Designing a nanobody against Gp27

The target is Gp27: MTYLEAVKEDRQQCMDGLKELVALPKLETRYTNLASIAINKEIKWLMACIHDMNKKIKLEEKKNDRN

The starting nanobody, numbered sequentially rather than by an antibody scheme: EVQLVESGGGLVQAGGSLRLFCAASGFTLRFFLMAWLRQAPGKRREWVADIRISGYTRYADSVKDRFTISRDNAKNTVSLQMNSLKPEDTAIYFCARSDRYHAAADARDDDVYDYWGQGTQVTVSS

Computed backbone of the complex, before any changes:
């Protein structure tokens, strides 16, 4: 596995995690609010990670294009 | 809140093996680059190994082919299998979590760690 392949796989893991969190059912209680806050924080973190990974992948692809 | 707790250290004879464990709480380990570092008496803390979200691993030259870092996302743990131990491996071993730049981080280039464990002592006798 090359470094570029590893970063693409990191992105896929974060995208899979994001998909799992978005698919969680909503709960209807006071502890539901705490769970929702935690889930939304994780979603924001994963989105930021994916954004940073996209930038890194673009940089690595430019390096590979130069040979 | 965020905690990393190392265990599995101890006294072992040269040529022996140990397995270190790092239990994470307060965050989802699955989405972080995790690392092991060590500090021998009178020396600076040195990077030993890291493992990316993908499972891609890197090792310091001094431990390559003897140590294996792994992660268990279901248990929220990281481990370090240490084989063919040498007296030079004597140190306190620390588990560390990457900073919020873990997607773009290179653990060797920046101060990328924001949380550390208390460490576990490994002592290798001749």
């Amino acid at each position: 596995m090359t470094y570029l392949e590893a970063v693409k796989e990191d992105r896929q893991q974060c995208m899979d995690g994001l998909k799992e969190l978005v698919a969680l059912p909503k709960l209807e209680t006071r502890y539901t609010n705490l769970a929702s806050i935690a889930i939304n924080k994780e979603i924001k973190w994963l989105m930021a990670c994916i954004h940073d990974m996209n930038k890194k992948i673009k940089l690595e692809e430019k390096k590979n294009d130069r040979n | 809140e965020v905690q990393l707790v190392e265990s599995g250290g101890g006294l072992v004879q040269a040529g022996g093996s140990l397995r270190l464990f790092c239990a994470a709480s307060g965050f989802t380990l699955r989405f972080f680059l995790m690392a092991w570092l060590r500090q021998a008496p009178g020396k600076r803390r040195e990077w030993v190994a890291d493992i990316r979200i993908s499972g891609y691993t890197r090792y310091a030259d001094s431990v390559k082919d003897r140590f294996t870092i792994s992660r268990d996302n279901a248990k929220n743990t990281v481990s370090l299998q240490m084989n063919s131990l040498k007296p030079e491996d004597t140190a306190i071993y620390f588990c560390a979590r990457s900073d919020r730049y873990h997607a773009a981080a290179d653990a060797r280039d920046d101060d990328v760690y924001d949380y550390w464990g208390q460490g576990t002592q490994v002592t290798v006798s001749s």

Every structure and every shift in binding described here comes from computation, not from measurement.

We begin with Arg30Ser in CDR1 and Ser54Tyr in CDR2, a pair that ranks worse than the starting design. Originally, Arg30 forms a salt bridge with the target's Glu20, and Ser54 hydrogen-bonds to its Asp10. Serine cannot replace that charge, and tyrosine may be too bulky at position 54. The variant cannot be placed reliably on the target, however, so either mutation could be responsible. The starting design remains the incumbent, our best so far.

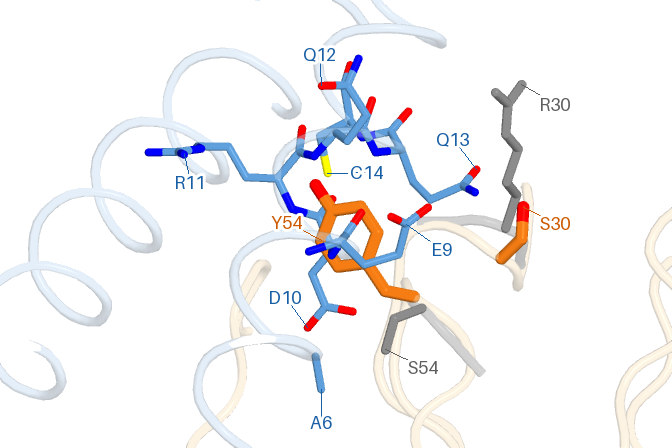
Ser54Tyr and Arg30Ser, laid onto the earlier pose near target Ala6 and Glu9 through Cys14, with old side chains gray, new ones orange and target residues blue. The close-ups each come from a single predicted structure, whose polar contacts are dashed; the description keeps to bonds found in a majority of the models.

Ala103Phe, in CDR3, is predicted to be neutral. Alanine only grazes the target's Met53, whereas the phenyl ring rests against it, and the binder's Arg100 gains contact with target Cys49. The added contact brings no evident advantage, so we keep alanine.

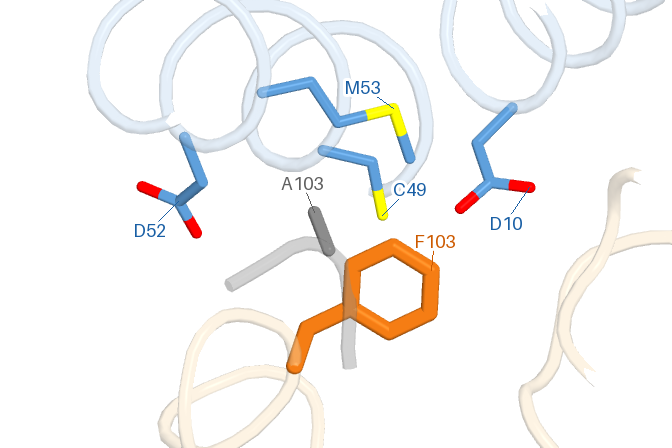
Ala103Phe among target Asp10, Cys49, Asp52 and Met53.

With Arg52His, in CDR2, the design scores about level with the incumbent. Arginine lies against the target's Asp10 and forms a salt bridge with it. Histidine keeps the contact and offers a hydrogen bond instead, which seems an adequate exchange. Arginine stays.

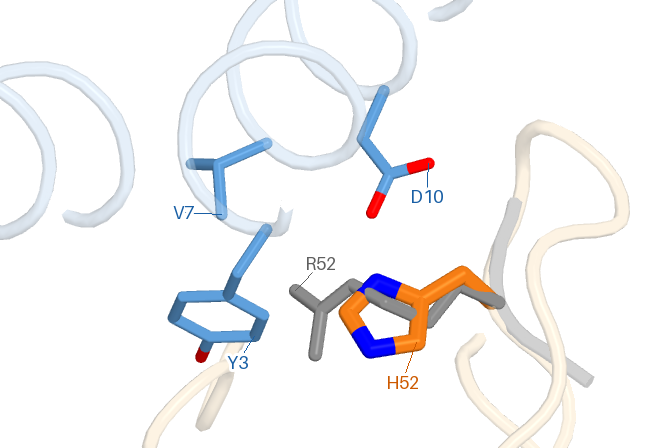
Arg52His beside target Tyr3, Val7 and Asp10.

Next come Arg30Lys and, in CDR3, His102Phe, which together are expected to reduce affinity. Lysine retains the charge that pairs with target Glu20, but has less reach than arginine, while the binder's His102 has no consistent partner to lose. Without a dependable model of this complex, we cannot say whether the salt bridge survives or which mutation carries the cost.

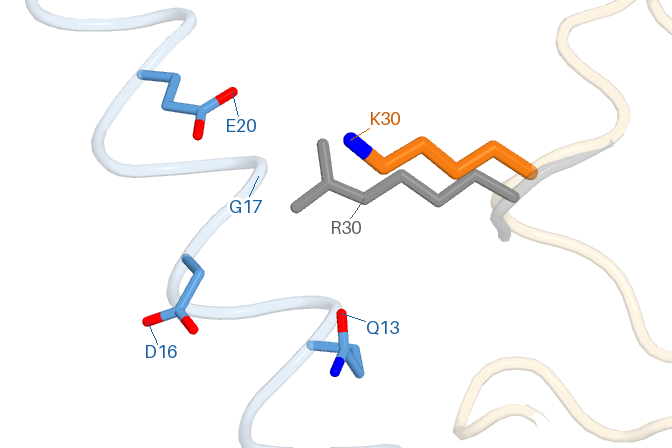
Arg30Lys near target Gln13, Asp16, Gly17 and Glu20.

Arg52Tyr leaves the ranking essentially unchanged. The salt bridge gives way to ring contacts with the target's Tyr3 and Asp10. Elsewhere, the binder's Arg100 pairs with target Asp52 and its Tyr101 meets target Val7 and Cys49, while its Phe31 leaves target Cys14. Position 52 apparently does not require a positive charge in this design, but the incumbent stands.

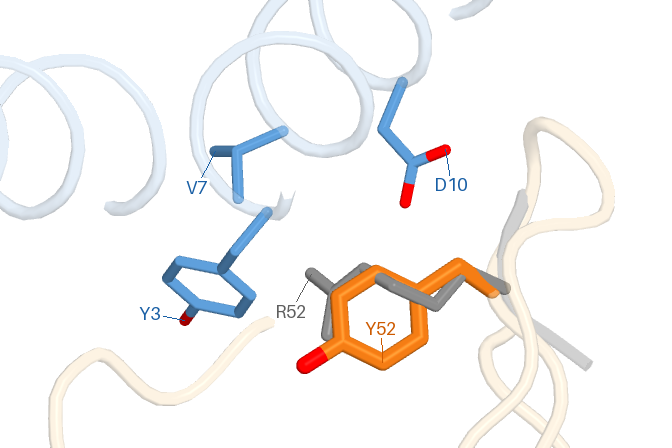
Arg52Tyr beside target Tyr3, Val7 and Asp10.

Now take Ser98Leu with Arg100Pro, both in CDR3. This variant scores far above the incumbent and replaces it. Position 98 has no lasting contact with the target before or after. Proline keeps arginine's contact with target Trp45 and adds a hydrogen bond between its own backbone and that of target Cys49. The binder's Val2 and Phe27 also gather around that tryptophan, and its Thr28 gains a backbone hydrogen bond to target Glu42, although its Phe31 loses target Cys14. Proline restricts the backbone and may hold the loop in a shape that suits the target helix, but we cannot separate its share from leucine's. Both go forward.

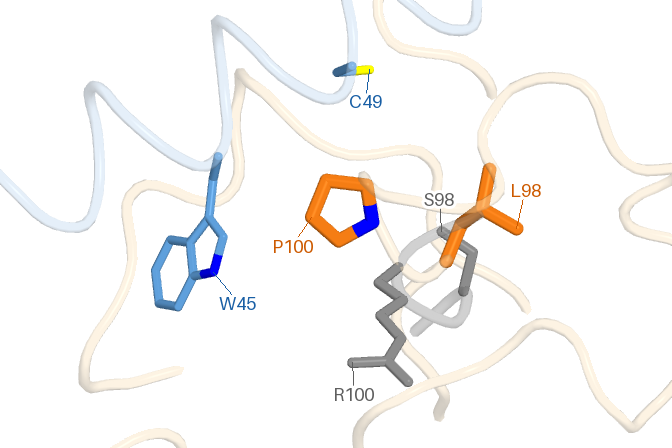
Arg100Pro and Ser98Leu, with target Trp45 and Cys49.

Ala103Leu is predicted to be strongly deleterious. In the new incumbent, Ala103 nestles against the target's Cys49 and makes a backbone hydrogen bond to its Asp52. The leucine variant has no trustworthy placement. Since the larger phenylalanine is tolerated in the starting design, size alone is no explanation; perhaps the altered loop leaves less room here.

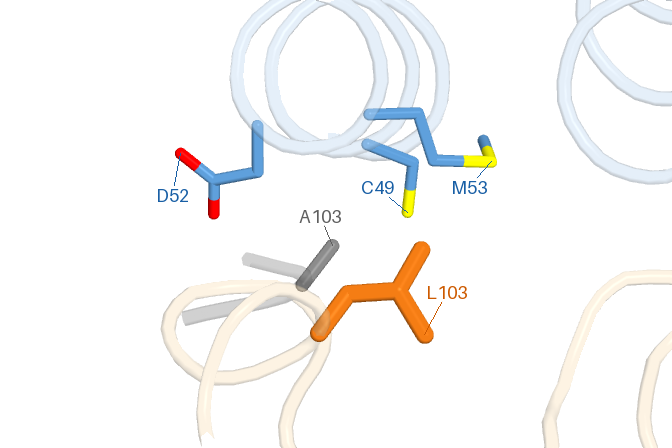
Ala103Leu near target Cys49, Asp52 and Met53.

Combining Tyr56Leu in CDR2 with Ala103Asp gives a variant that ranks worse. Tyrosine spans the target's Met1, Tyr3 and Ala6, whereas leucine reaches only Ala6. The new aspartate forms a salt bridge with target Lys55 but sits near the like charge of target Asp52. The binder's Ala104 loses its hold on Asp52, and its Pro100 loses the backbone bond to target Cys49, though its Tyr101 gains target Trp45. Reduced coverage and charge repulsion may both contribute.

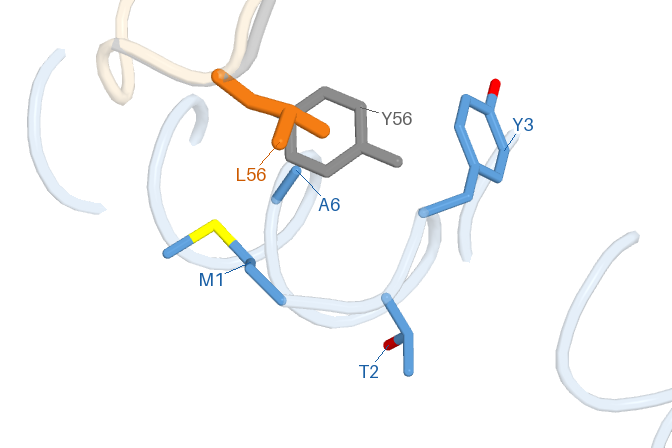
Tyr56Leu beside target Met1, Thr2, Tyr3 and Ala6.

Ile53Met, in CDR2, scores below the incumbent. Both residues touch the target's Asp10 and make a backbone hydrogen bond to it, but methionine trades target Gln13 for Cys14 and Met53. A compact, branched side chain may suit this spot better than a long, flexible one, even one that reaches more of the target.

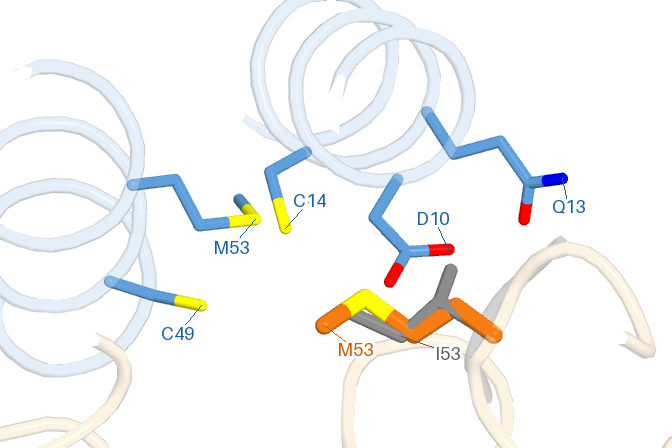
Ile53Met among target Asp10, Gln13, Cys14, Cys49 and Met53.

Ala105Gly, in CDR3, is expected to enhance affinity. Where alanine merely brushes the target's Lys56, glycine makes a backbone hydrogen bond to it, and the binder's Pro100 settles against target Cys49. Glycine allows backbone angles that other residues resist, which plausibly lets the loop fit more closely. This variant becomes the incumbent.

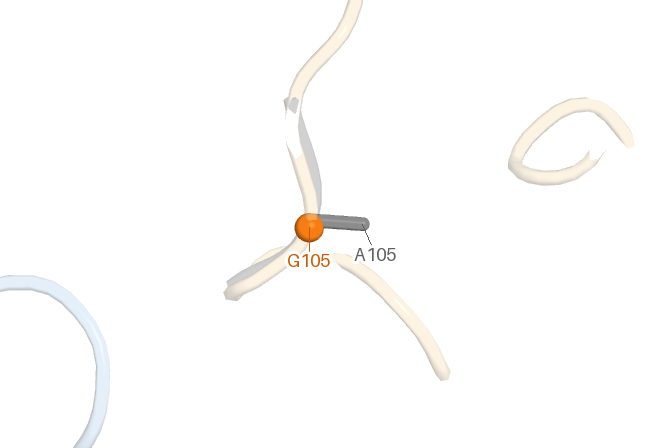
Ala105Gly, with no target residue near enough to be drawn.

Arg30Tyr is predicted to destabilize the complex greatly. Tyrosine finds a hydrogen bond to the target's Gln13, but the salt bridge to its Glu20 is gone. Because position 30 changes alone here, we have more direct reason to think that this charge pair matters.

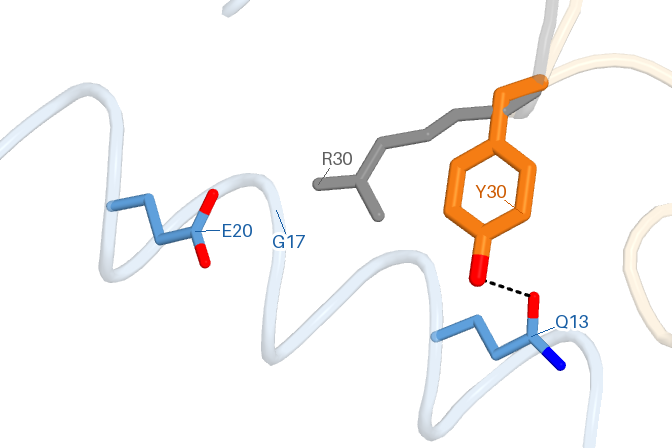
Arg30Tyr near target Gln13, Gly17 and Glu20.

With Gly105Thr, the design ranks far worse. The backbone bond to target Lys56 fades to a glancing contact, and the binder's Pro100 draws away from target Cys49. These are the very contacts that arrive with glycine, supporting the idea that this position needs freedom more than a side chain.

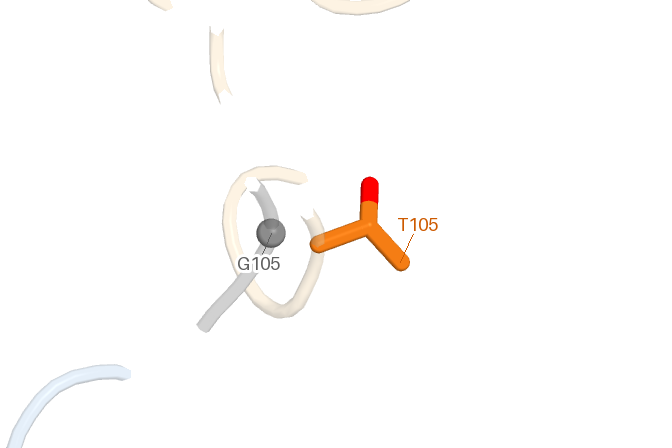
Gly105Thr, with no target residue within drawing distance.

Ile53Pro, together with Ala107Pro in CDR3, scores far below the incumbent. Pro53 still touches target Asp10 but loses the backbone bond to it, as we might expect of a residue with no amide hydrogen, and bonds to target Gln13 instead. Position 107 has no regular partner either way. The binder's Phe31 also picks up Gln13, but CDR3 loses Pro100's contact with target Cys49 and Gly105's bond to target Lys56. Either proline could be at fault.

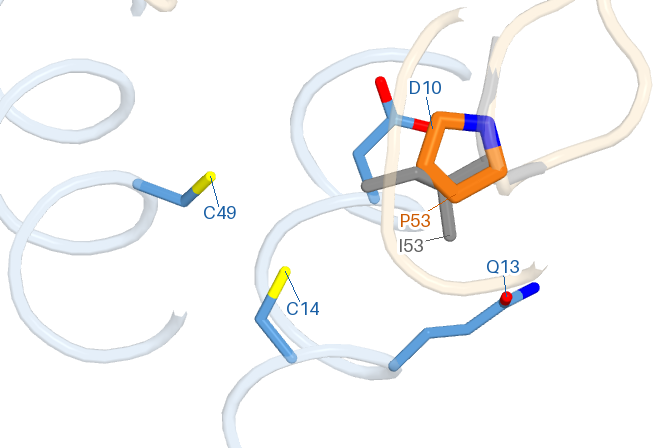
Ile53Pro among target Asp10, Gln13, Cys14 and Cys49.

Ala103Pro is expected to reduce affinity sharply. Alanine's contact with target Cys49 and backbone bond to target Asp52 disappear, leaving proline just skimming Asp52 and nearby Lys55. The binder's Pro100 also loses Cys49, and its Arg52 and Arg58 let go of target Tyr3, though its Tyr101 gains target Trp45. A rigid residue that cannot donate a backbone hydrogen bond seems to disturb the fit well beyond its own position.

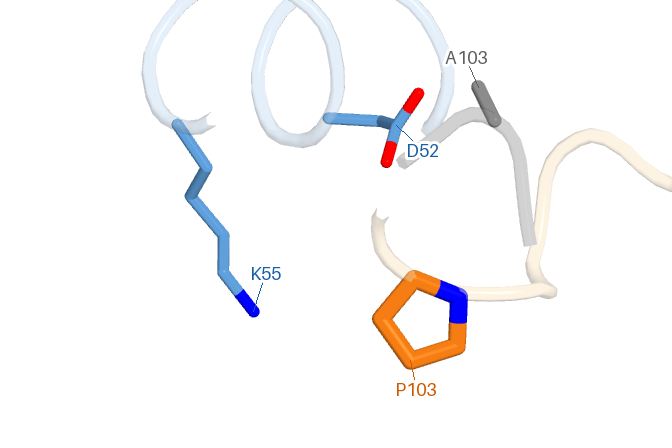
Ala103Pro near target Asp52 and Lys55, with the old binder laid onto the new pose.

Consider Phe27Tyr in CDR1 with Arg52Glu, a pair predicted to be highly deleterious. In the incumbent, Phe27 leans on target Trp45, while Arg52 hydrogen-bonds to target Tyr3 and pairs with target Asp10. No reliable arrangement emerges for the variant. Unlike the histidine and tyrosine tolerated earlier, glutamate would put a negative charge beside Asp10, so repulsion is plausible, though the hydroxyl at position 27 may also cost something.

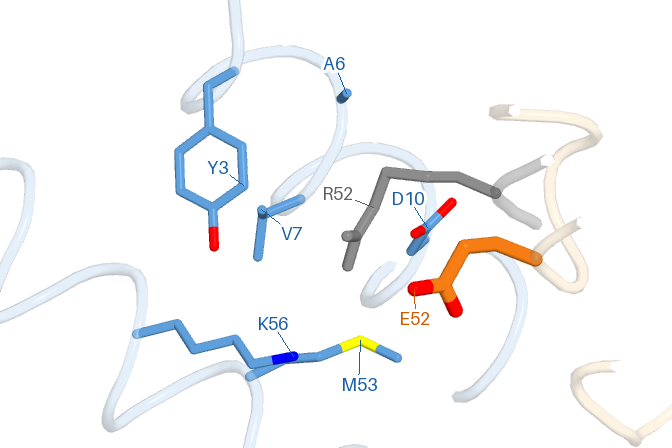
Arg52Glu with nearby target residues, including Tyr3, Val7 and Asp10.

Phe31Asp in CDR1, joined by Gly105Arg, ranks far worse than the incumbent. Phe31 covers the target's Gly17 and Leu46, a nonpolar patch ill suited to a carboxylate. Arginine, meanwhile, removes the flexibility that seems to let Gly105 bond to target Lys56. Both explanations are inferences, since the variant's position on the target is uncertain.

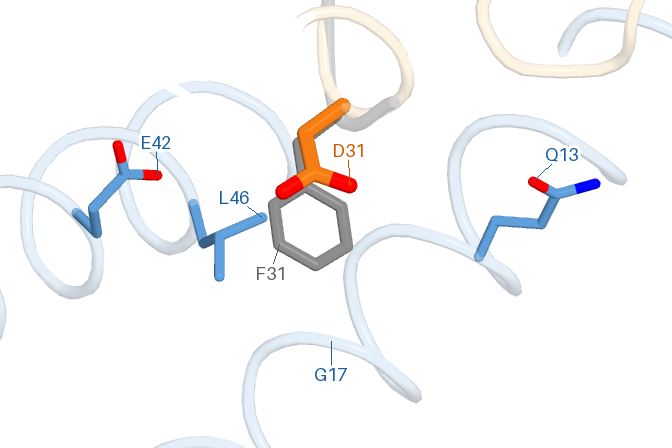
Phe31Asp, laid onto the earlier pose near target Gln13, Gly17, Glu42 and Leu46.

For Pro100Thr, the prediction is a much less stable complex. Proline sits against the target's Trp45 and Cys49, whereas threonine meets its Ala48 instead. Farther along the binder's loop, Ala103 gains contact with target Asp52, but Ala104 no longer rests against Asp52 or target Lys56. With the binder's Leu98 still present, this suggests that proline matters in its own right.

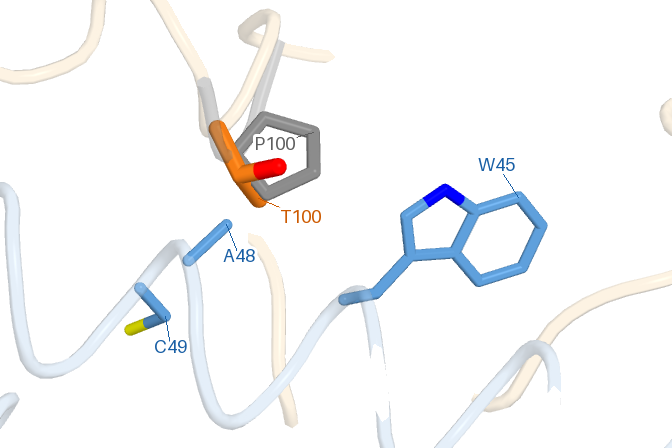
Pro100Thr beside target Trp45, Ala48 and Cys49.

Arg97Gly with Pro100Ala, both in CDR3, scores far below the incumbent. Both original residues lie against target Trp45, and proline also meets target Cys49. The replacements remove contact surface and probably loosen the loop, but the modelled complex is too uncertain to show what remains.

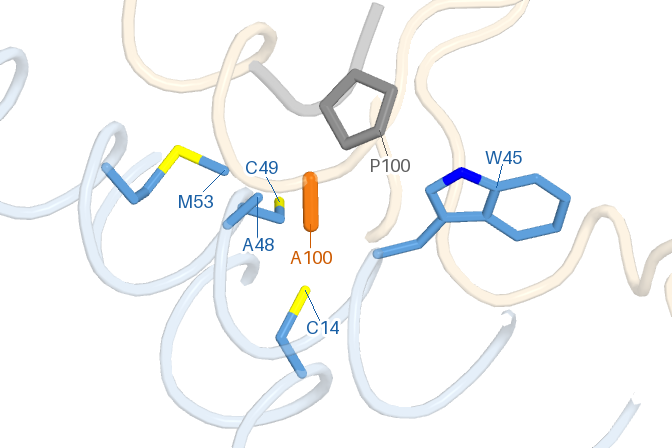
Pro100Ala, laid onto the earlier pose near target residues including Trp45, Ala48 and Cys49.

The best design overall carries Ser98Leu, Arg100Pro and Ala105Gly. It ranks far better than the start, and its interface is predicted with confidence.

Its sequence is: EVQLVESGGGLVQAGGSLRLFCAASGFTLRFFLMAWLRQAPGKRREWVADIRISGYTRYADSVKDRFTISRDNAKNTVSLQMNSLKPEDTAIYFCARLDPYHAAGDARDDDVYDYWGQGTQVTVSS

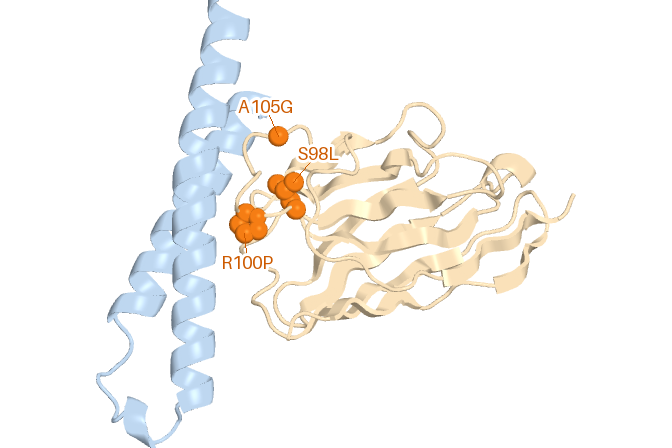
The final complex, with the target pale blue, the binder pale orange and side chains that differ from the start as orange spheres.

So what does Gp27 want from a binder? The predictions favor surrounding its Trp45 with the binder's Val2, Phe27, Phe32, Arg97 and Pro100. They favor a CDR3 with proline at 100, small alanine at 103 and flexible glycine at 105, where the backbone from 103 to 105 bonds to target Asp52 and Lys56. The binder's Leu98 accompanies these, but its own value is untested.

In CDR1, the favored design has Thr28 bonding to target Glu42, arginine at 30 for target Glu20, and a nonpolar ring at 31. In CDR2, branched Ile53 and small, polar Ser54 hold target Asp10, while aromatic Tyr56 covers the target's N-terminus. Position 52 accepts arginine, histidine or tyrosine, at least in the starting design.

The predictions discourage proline at 103, larger residues at 103 or 105 in the final loop, and giving up Arg30, Ile53 or Pro100. Acidic residues at 31, 52 and 103 also look unpromising, though each appears only alongside another mutation. Against this target, predicted affinity seems to gain more from a well-shaped loop than from larger side chains.